The starting design is a 66-residue helical minibinder that lays its second and third helices across a sheet and neighbouring helices of ubiquitin-conjugating enzyme E2 2. Every structure and binding effect here, however plausible, is a prediction rather than a measurement.

Target: MSSVAQKRLFHEYKNLSTNPPEGITAGPVSEDDMFHWEALIQGPEGTPYEGGVFAAELKFPKDYPLSPPTMKFVGGGVWHPNVYPNGTVCISILHPPGDDPNHYEHASERWSPIQSVEKILISVMSMLAEPNDESPANVEAAKMWRERRSEYERKVRDEVRKGLGL

Starting binder: EPSLEELEEMLESLLARINPSVAEMFRAQWRRAIRLSASGEVDEDFVRRFLERLISILEKIFERFR

A model of the two together, with the target as the first chain:
């Protein structure tokens, strides 16, 4: 039996597979579970993430698309102000409309049912290129990014190279 | 123009040079594309282009770090 969520996710998967944004590939880990996806995200050019490939998991709620998925970088190695140390991604598109304790400012749109996995992944690439240090998920990374940019970039590059085994 | 089989061999040759856990992530993406083709969800041209994209990503990695 297919739910509304499963049908929506299958359509998004087909669309994303046939028209992938540059630097992004994603889909369910198993066709038996449309609520658990993995993605590969290339680091944006012109950033210290350039040359990296980052694995992430997305876990979808049963009421998708009314509620957003959660997203977590796996395998370690993403040093970034908007990524918790455990890999969880913290950006406005992943926040439900009724949960506003931190008041993400006017720069980014919150989750709504018209958003998509594709838009989430594009937003994550934008996050890598342009950190938001106003409400950081990783305070240490945000402080380093703000105050010691060269050290931040070296740490990011070191993590990228180590993750590739190069 | 290389055959699909030749492209698959090239992909595996490149994957042998990187961290095995990262290589497995690429293989998972490739296996997914194959399943879509087997079920008729995408055609053979899509599968070839997807494989070429994975190879291109790996070639850019090696260019960047060597």
């Amino acid at each position: 039996m297919s739910s509304v969520a499963q049908k929506r996710l299958f359509h998004e998967y087909k669309n994303l597979s046939t028209n992938p944004p540059e630097g992004i590939t994603a889909g369910p880990v198993s066709e038996d579970d449309m609520f658990h996806w993995e993605a590969l995200i290339q680091g944006p050019e012109g950033t210290p993430y350039e040359g990296g490939v980052f694995a992430a998991e997305l876990k979808f709620p049963k009421d998708y698309p009314l509620s957003p998925p959660t997203m977590k970088f796996v395998g370690g190695g993403v040093w970034h102000p908007n990524v918790y140390p455990n890999g969880t991604v913290c950006i406005s598109i992943l926040h439900p409309p009724g949960d506003d304790p931190n008041h993400y400012e006017h720069a980014s749109e919150r989750w709504s049912p018209i958003q998509s996995v594709e838009k989430i992944l594009i937003s994550v690439m934008s996050m890598l290129a342009e950190p938001n240090d106003e409400s950081p998920a990783n305070v240490e990374a945000a402080k380093m990014w703000r105050e010691r940019r060269s050290e931040y970039e070296r740490k990011v590059r070191d993590e990228v190279r180590k993750g590739l085994g190069l | 123009e290389p055959s699909l089989e030749e492209l698959e061999e090239m992909l595996e040759s490149l994957l042998a040079r990187i961290n095995p856990s990262v290589a497995e992530m690429f293989r998972a993406q490739w296996r997914r594309a194959i399943r879509l083709s087997a079920s008729g969800e995408v055609d053979e041209d899509f599968v070839r282009r997807f494989l070429e994209r994975l190879i291109s990503i790996l070639e850019k990695i090696f260019e960047r770090f060597r």

The binder's M25, F26 and Q29 rest on the sheet, around the target's T25, L40, V53 and A55. The binder's F46 meets the helix carrying S17 and T18, while its F65 sits by V160, R161 and L164 near the target's C-terminus. Each candidate is built on the current lead and compared with it, and swaps are dropped unless the lead changes. Swapped residues always belong to the binder, and the partners they touch belong to the target.

The first candidate pairs N19->Q with A28->Y. N19, in a loop, hydrogen bonds to the backbone of G163 and L164, while A28 in helix 2 just grazes E38. The pair scores below the start. No reliable pose emerges, and either enlargement could be responsible.

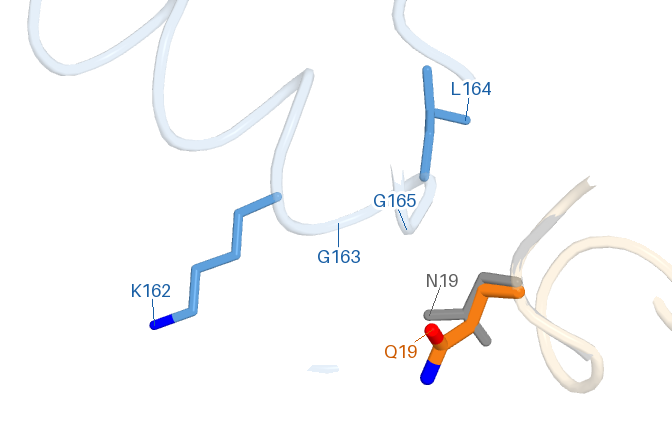
N19->Q beside the target's G163 and L164, with the old side chain gray, the new one orange and target residues blue. These views use one predicted model apiece and draw its polar contacts as dashes; some don't hold up in repeat predictions, and the text doesn't count them.

F46->L changes the helix 3 ring lying against S17 and T18, and is expected to hurt. Leucine only brushes T18, probably because it lacks the reach and broad face of phenylalanine.

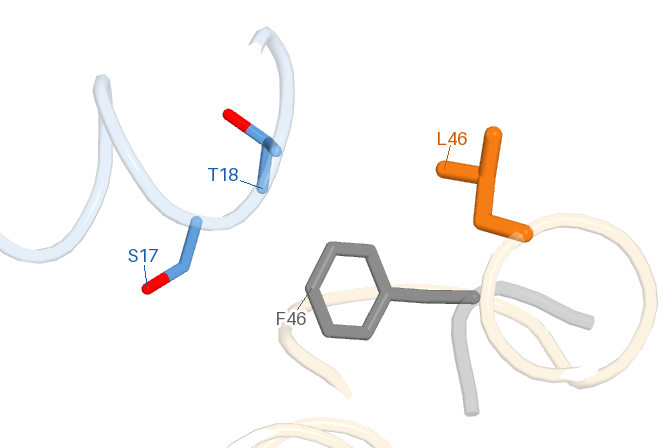
F46->L with the target's S17 and T18.

V22->K replaces a helix 2 valine that sits loosely by G163 and L164. It scores below the lead. Lysine hydrogen bonds to the backbone of V53, but the binder's N19 loses its bond to G163, and a charge may be poorly suited to this greasy corner.

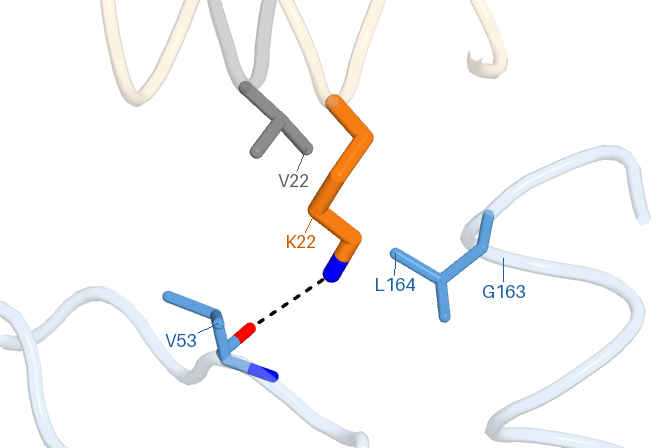
V22->K near the target's V53, G163 and L164.

F46->A cuts the ring on S17 and T18 back to a methyl group. This is predicted to be damaging. The binder has no dependable placement, which suggests that the ring helps seat it.

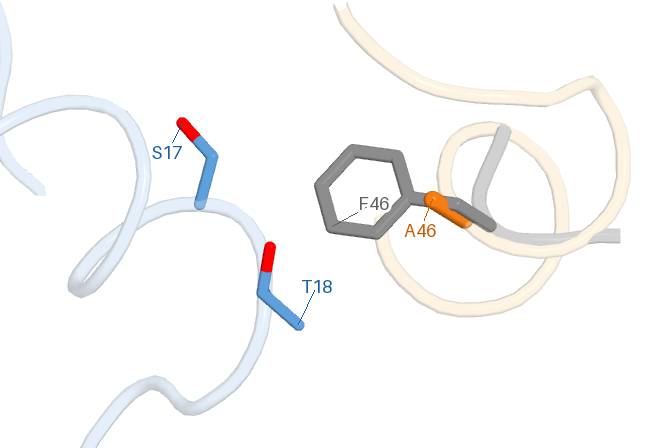
F46->A opposite the target's S17 and T18.

F46->Q offers the same two target residues a flexible, polar side chain. It scores below the lead, again with an uncertain pose. Together, the substitutions here suggest a need for both bulk and a nonpolar surface.

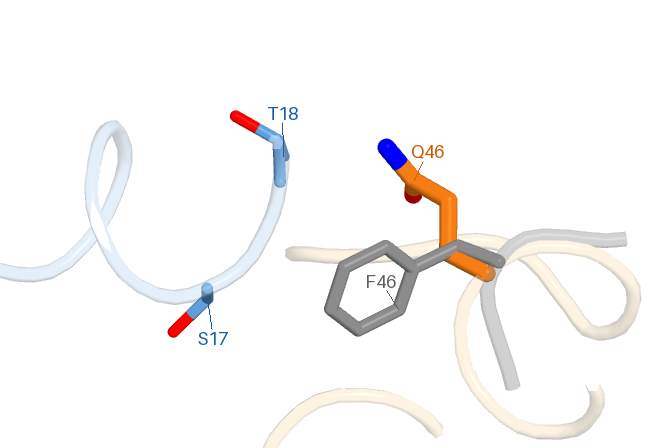
F46->Q alongside the target's S17 and T18.

A28->K comes with R53->K. A28 is at the fringe of E38, while R53 in helix 3 lies on P20 and hydrogen bonds to the backbone of P21. The combination is expected to hurt. K28 forms a salt bridge with E38, but K53 keeps only faint contact. Losing arginine's hold may outweigh the new charge pair, though neither swap is tested alone.

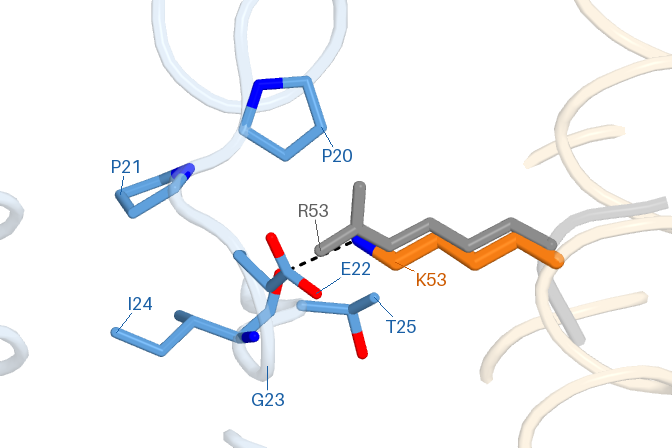
R53->K by the target's P20, P21 and I24.

I61->S shrinks a helix 3 residue that presses against V53 and L164. It scores far above the start and becomes the current lead. Serine hydrogen bonds to the backbone of G51, and the binder's K60 gains a salt bridge with E45. Glycine leaves its backbone accessible, so a small hydroxyl side chain plausibly lets the helix settle against this loop.

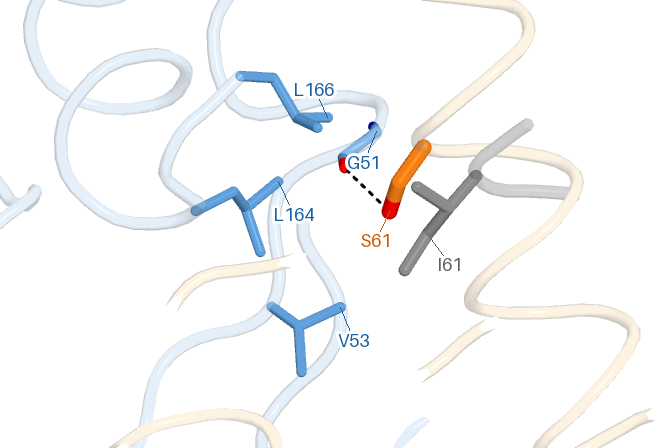
I61->S among the target's G51, V53 and L164.

The next candidate combines R35->H and F62->V. In the lead, R35 of helix 2 only skims E31, and F62 of helix 3 rests on L166. The pair is predicted to be damaging. H35 remains marginal and V62 nearly loses L166. Reduced hydrophobic cover is a reasonable suspect, but the effects cannot be separated.

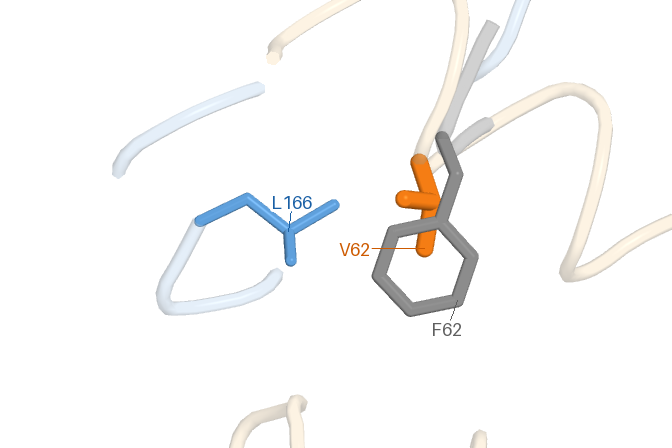
F62->V next to the target's L166.

R17->F alters a helix 1 residue with only glancing contact to G165 and L166. It is predicted to be tolerated, scoring about level with the lead, which stays. The ring is just as peripheral, so it probably has little to grip.

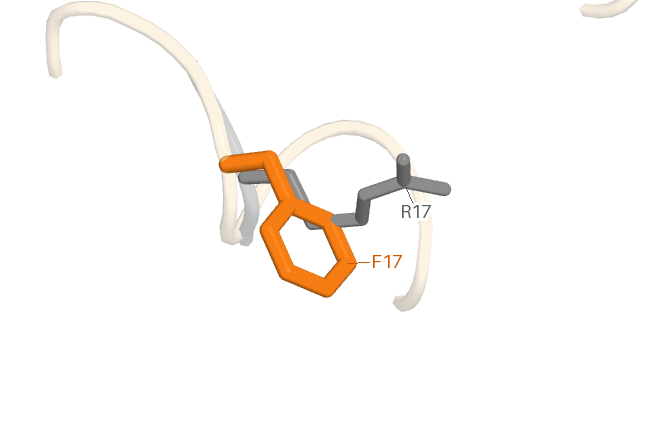
R17->F, with no target residue near enough to be drawn.

R32->L removes a helix 2 arginine that lies along Y13 and G27, hydrogen bonds to the backbone of P28 and pairs with E38. The candidate scores below the lead. Leucine touches Y13 and P28 but can make neither polar interaction, and the binder's Q29 loses its bond to T25. The site appears to suit arginine's combination of a nonpolar stem and a charged tip.

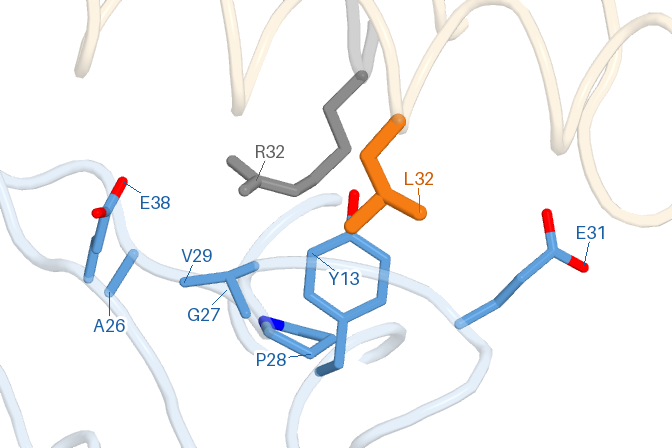
R32->L with the target's Y13, G27, P28 and E38.

V22->L lengthens the valine that hardly reaches G163 and L164. This is predicted to be advantageous, and it joins S61 in the current lead. Leucine settles against L164, as does the binder's S61, although N19 gives up its G163 bond and its packing on L164. Since lysine also displaced that bond and fared worse, the benefit likely comes from added reach that is nonpolar.

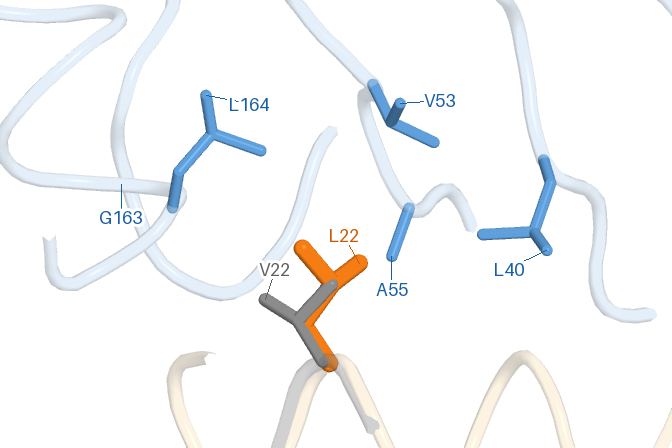
V22->L near the target's V53, G163 and L164.

Q29->H changes a helix 2 residue that hydrogen bonds to T25 and lies over T25 and L40. The score is essentially unchanged, and the lead keeps glutamine. Histidine loses the bond but spreads onto A26 and E38, perhaps an even trade.

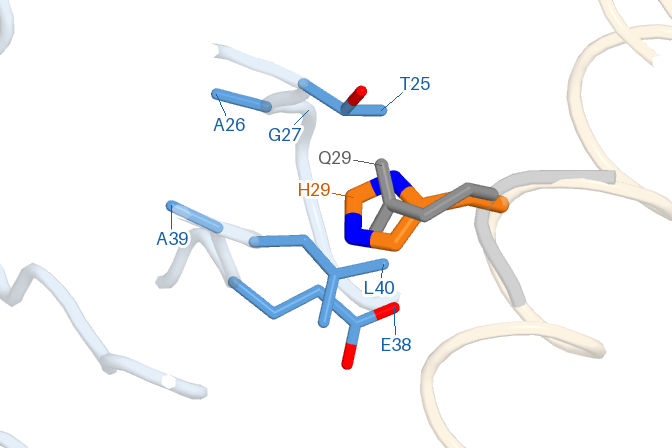
Q29->H over the target's T25, A26, E38 and L40.

I18->L is paired with F65->M. The loop residue I18 scarcely meets L164, whereas F65 at the end of helix 3 nestles among G51, V160, R161 and L164. Together they are expected to hurt. L18 stays marginal, and M65 keeps those partners while adding L166 and a backbone hydrogen bond to R161. The contacts do not explain the drop.

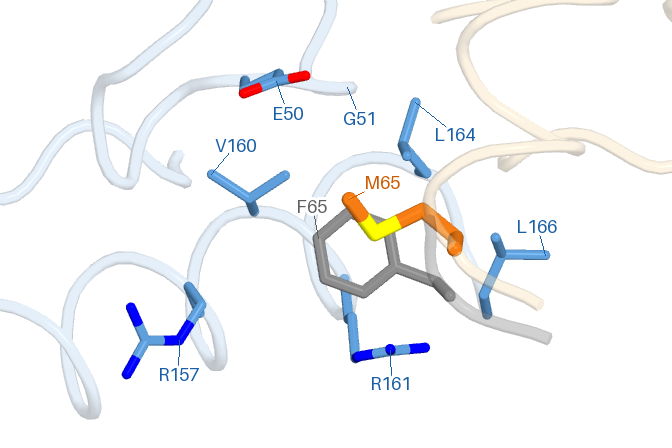
F65->M among the target's G51, V160, R161 and L164.

V42->I and F65->K change a loop valine that brushes T18 and the ring seated by V160 and L164. This candidate scores far below the lead. Neither new residue keeps a stable contact. Placing a positive charge in a hydrophobic site flanked by R157 and R161 is the likelier problem, although I42 may contribute.

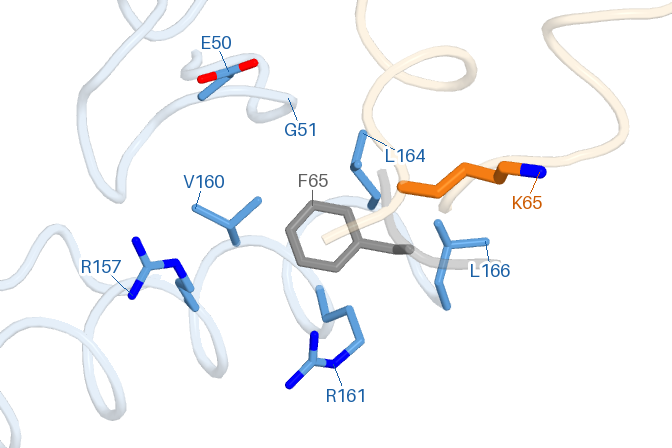
F65->K with the target's R157, V160, R161 and L164.

F26->W enlarges the helix 2 ring that sits on L40 and V53. It is predicted to be severely damaging. Tryptophan touches the same residues, while the binder's S61 loses contact with L164. The larger ring may prop the helices away from the target, but the contacts alone hardly account for so large a loss.

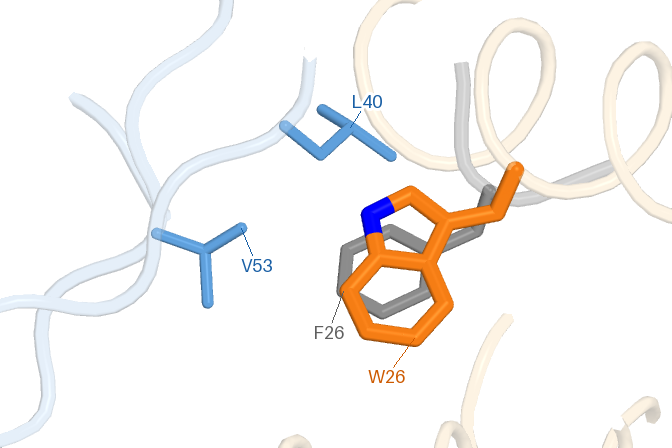
F26->W against the target's L40 and V53.

S61->E replaces the serine that bonds to G51 and touches L164. It scores far below the lead, and no trustworthy pose is found. Glutamate is longer, charged and unable to donate a hydrogen bond to a backbone carbonyl. With isoleucine also inferior to serine, the site seems to favor a small, neutral donor.

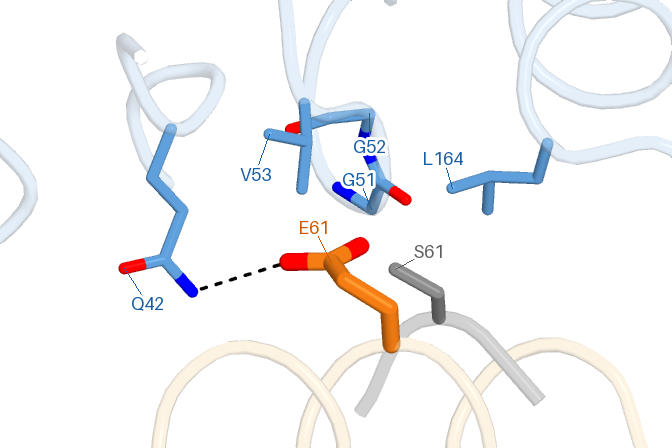
S61->E near the target's G51, V53 and L164.

N19->S shortens the loop residue whose backbone now hydrogen bonds to that of L164. The swap is expected to hurt. Serine keeps that bond and even restores one to G163, so the interface offers no clear reason. Asparagine might matter for the shape of the binder's own loop.

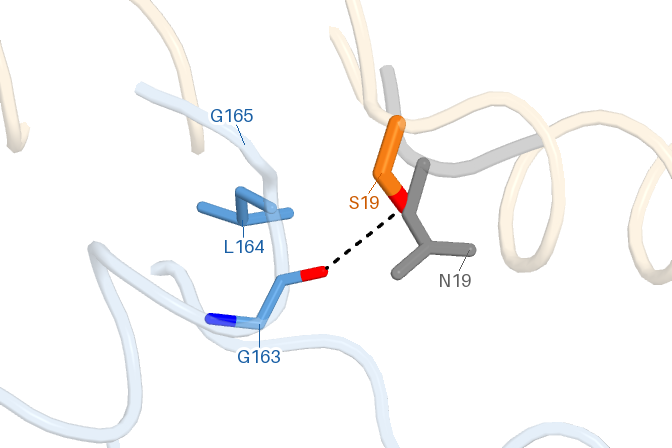
N19->S beside the target's G163, L164 and G165.

M25->V and I57->A trim both interface helices. M25 covers E38, L40 and A55, and I57 lies on Q42 and V53. The pair scores above the current lead and replaces it. V25 retains methionine's partners and A57 keeps Q42. Elsewhere, the binder's V42 now packs against T18, F46 against P20 and R64 against R157. Less bulk may let the helices seat more snugly, though neither swap can be credited alone.

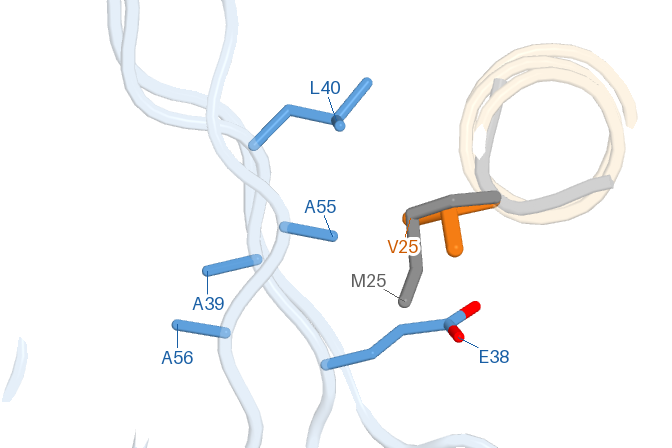
M25->V over the target's E38, L40 and A55.

R64->N replaces a helix 3 arginine that hydrogen bonds to the backbone of P48 and E50 and lies against the like-charged R157. It is predicted to be tolerated, with no real gain, so the lead stands. Asparagine keeps the E50 bond and touches G51. Relief from repulsion may offset the lost contacts with P48 and R157.

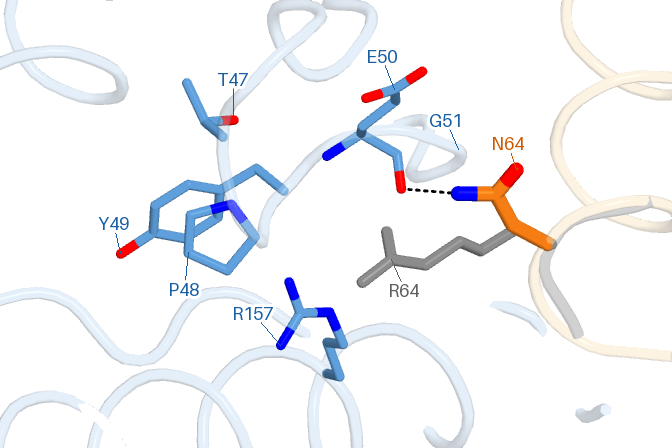
R64->N with the target's P48, E50, G51 and R157.

The best design overall carries V22->L, M25->V, I57->A and I61->S. It scores far above the start, and its interface is predicted with confidence.

Final binder: EPSLEELEEMLESLLARINPSLAEVFRAQWRRAIRLSASGEVDEDFVRRFLERLISALEKSFERFR

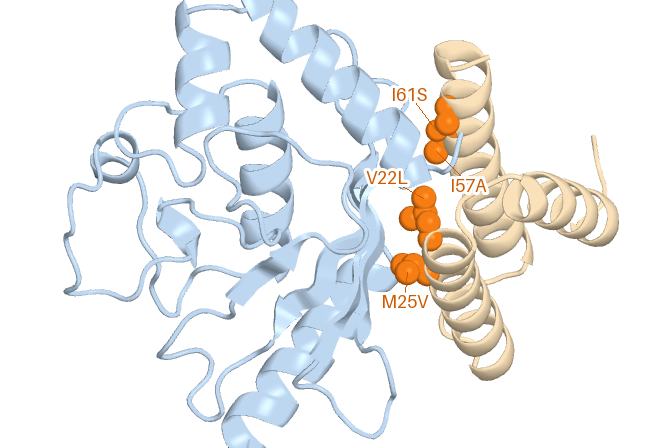
The final complex, with the target pale blue, the binder pale orange and side chains that differ from the start as orange spheres.

For this target, the predictions favor closely fitted hydrophobic residues with a few well-placed polar ones. On the binder, that means phenylalanine at 26 over the target's L40 and V53, phenylalanine at 46 by T18 and P20, and leucine at 22 against L164. Binder position 61 favors a small donor for the G51 backbone, and 32 favors arginine reaching P28 and E38. Asparagine is preferred to serine at 19, and valine at 25 with alanine at 57 is favored as a pair. Keeping the binder's R53, F62 and F65 looks prudent, though that evidence comes only from paired swaps. Binder positions 17, 29 and 64 accept the alternatives tried.

The predictions argue against tryptophan at 26, smaller or polar residues at 46, leucine at 32, bulk or negative charge at 61, and lysine at 22 or probably 65. An added hydrogen bond or salt bridge does not by itself ensure better predicted binding.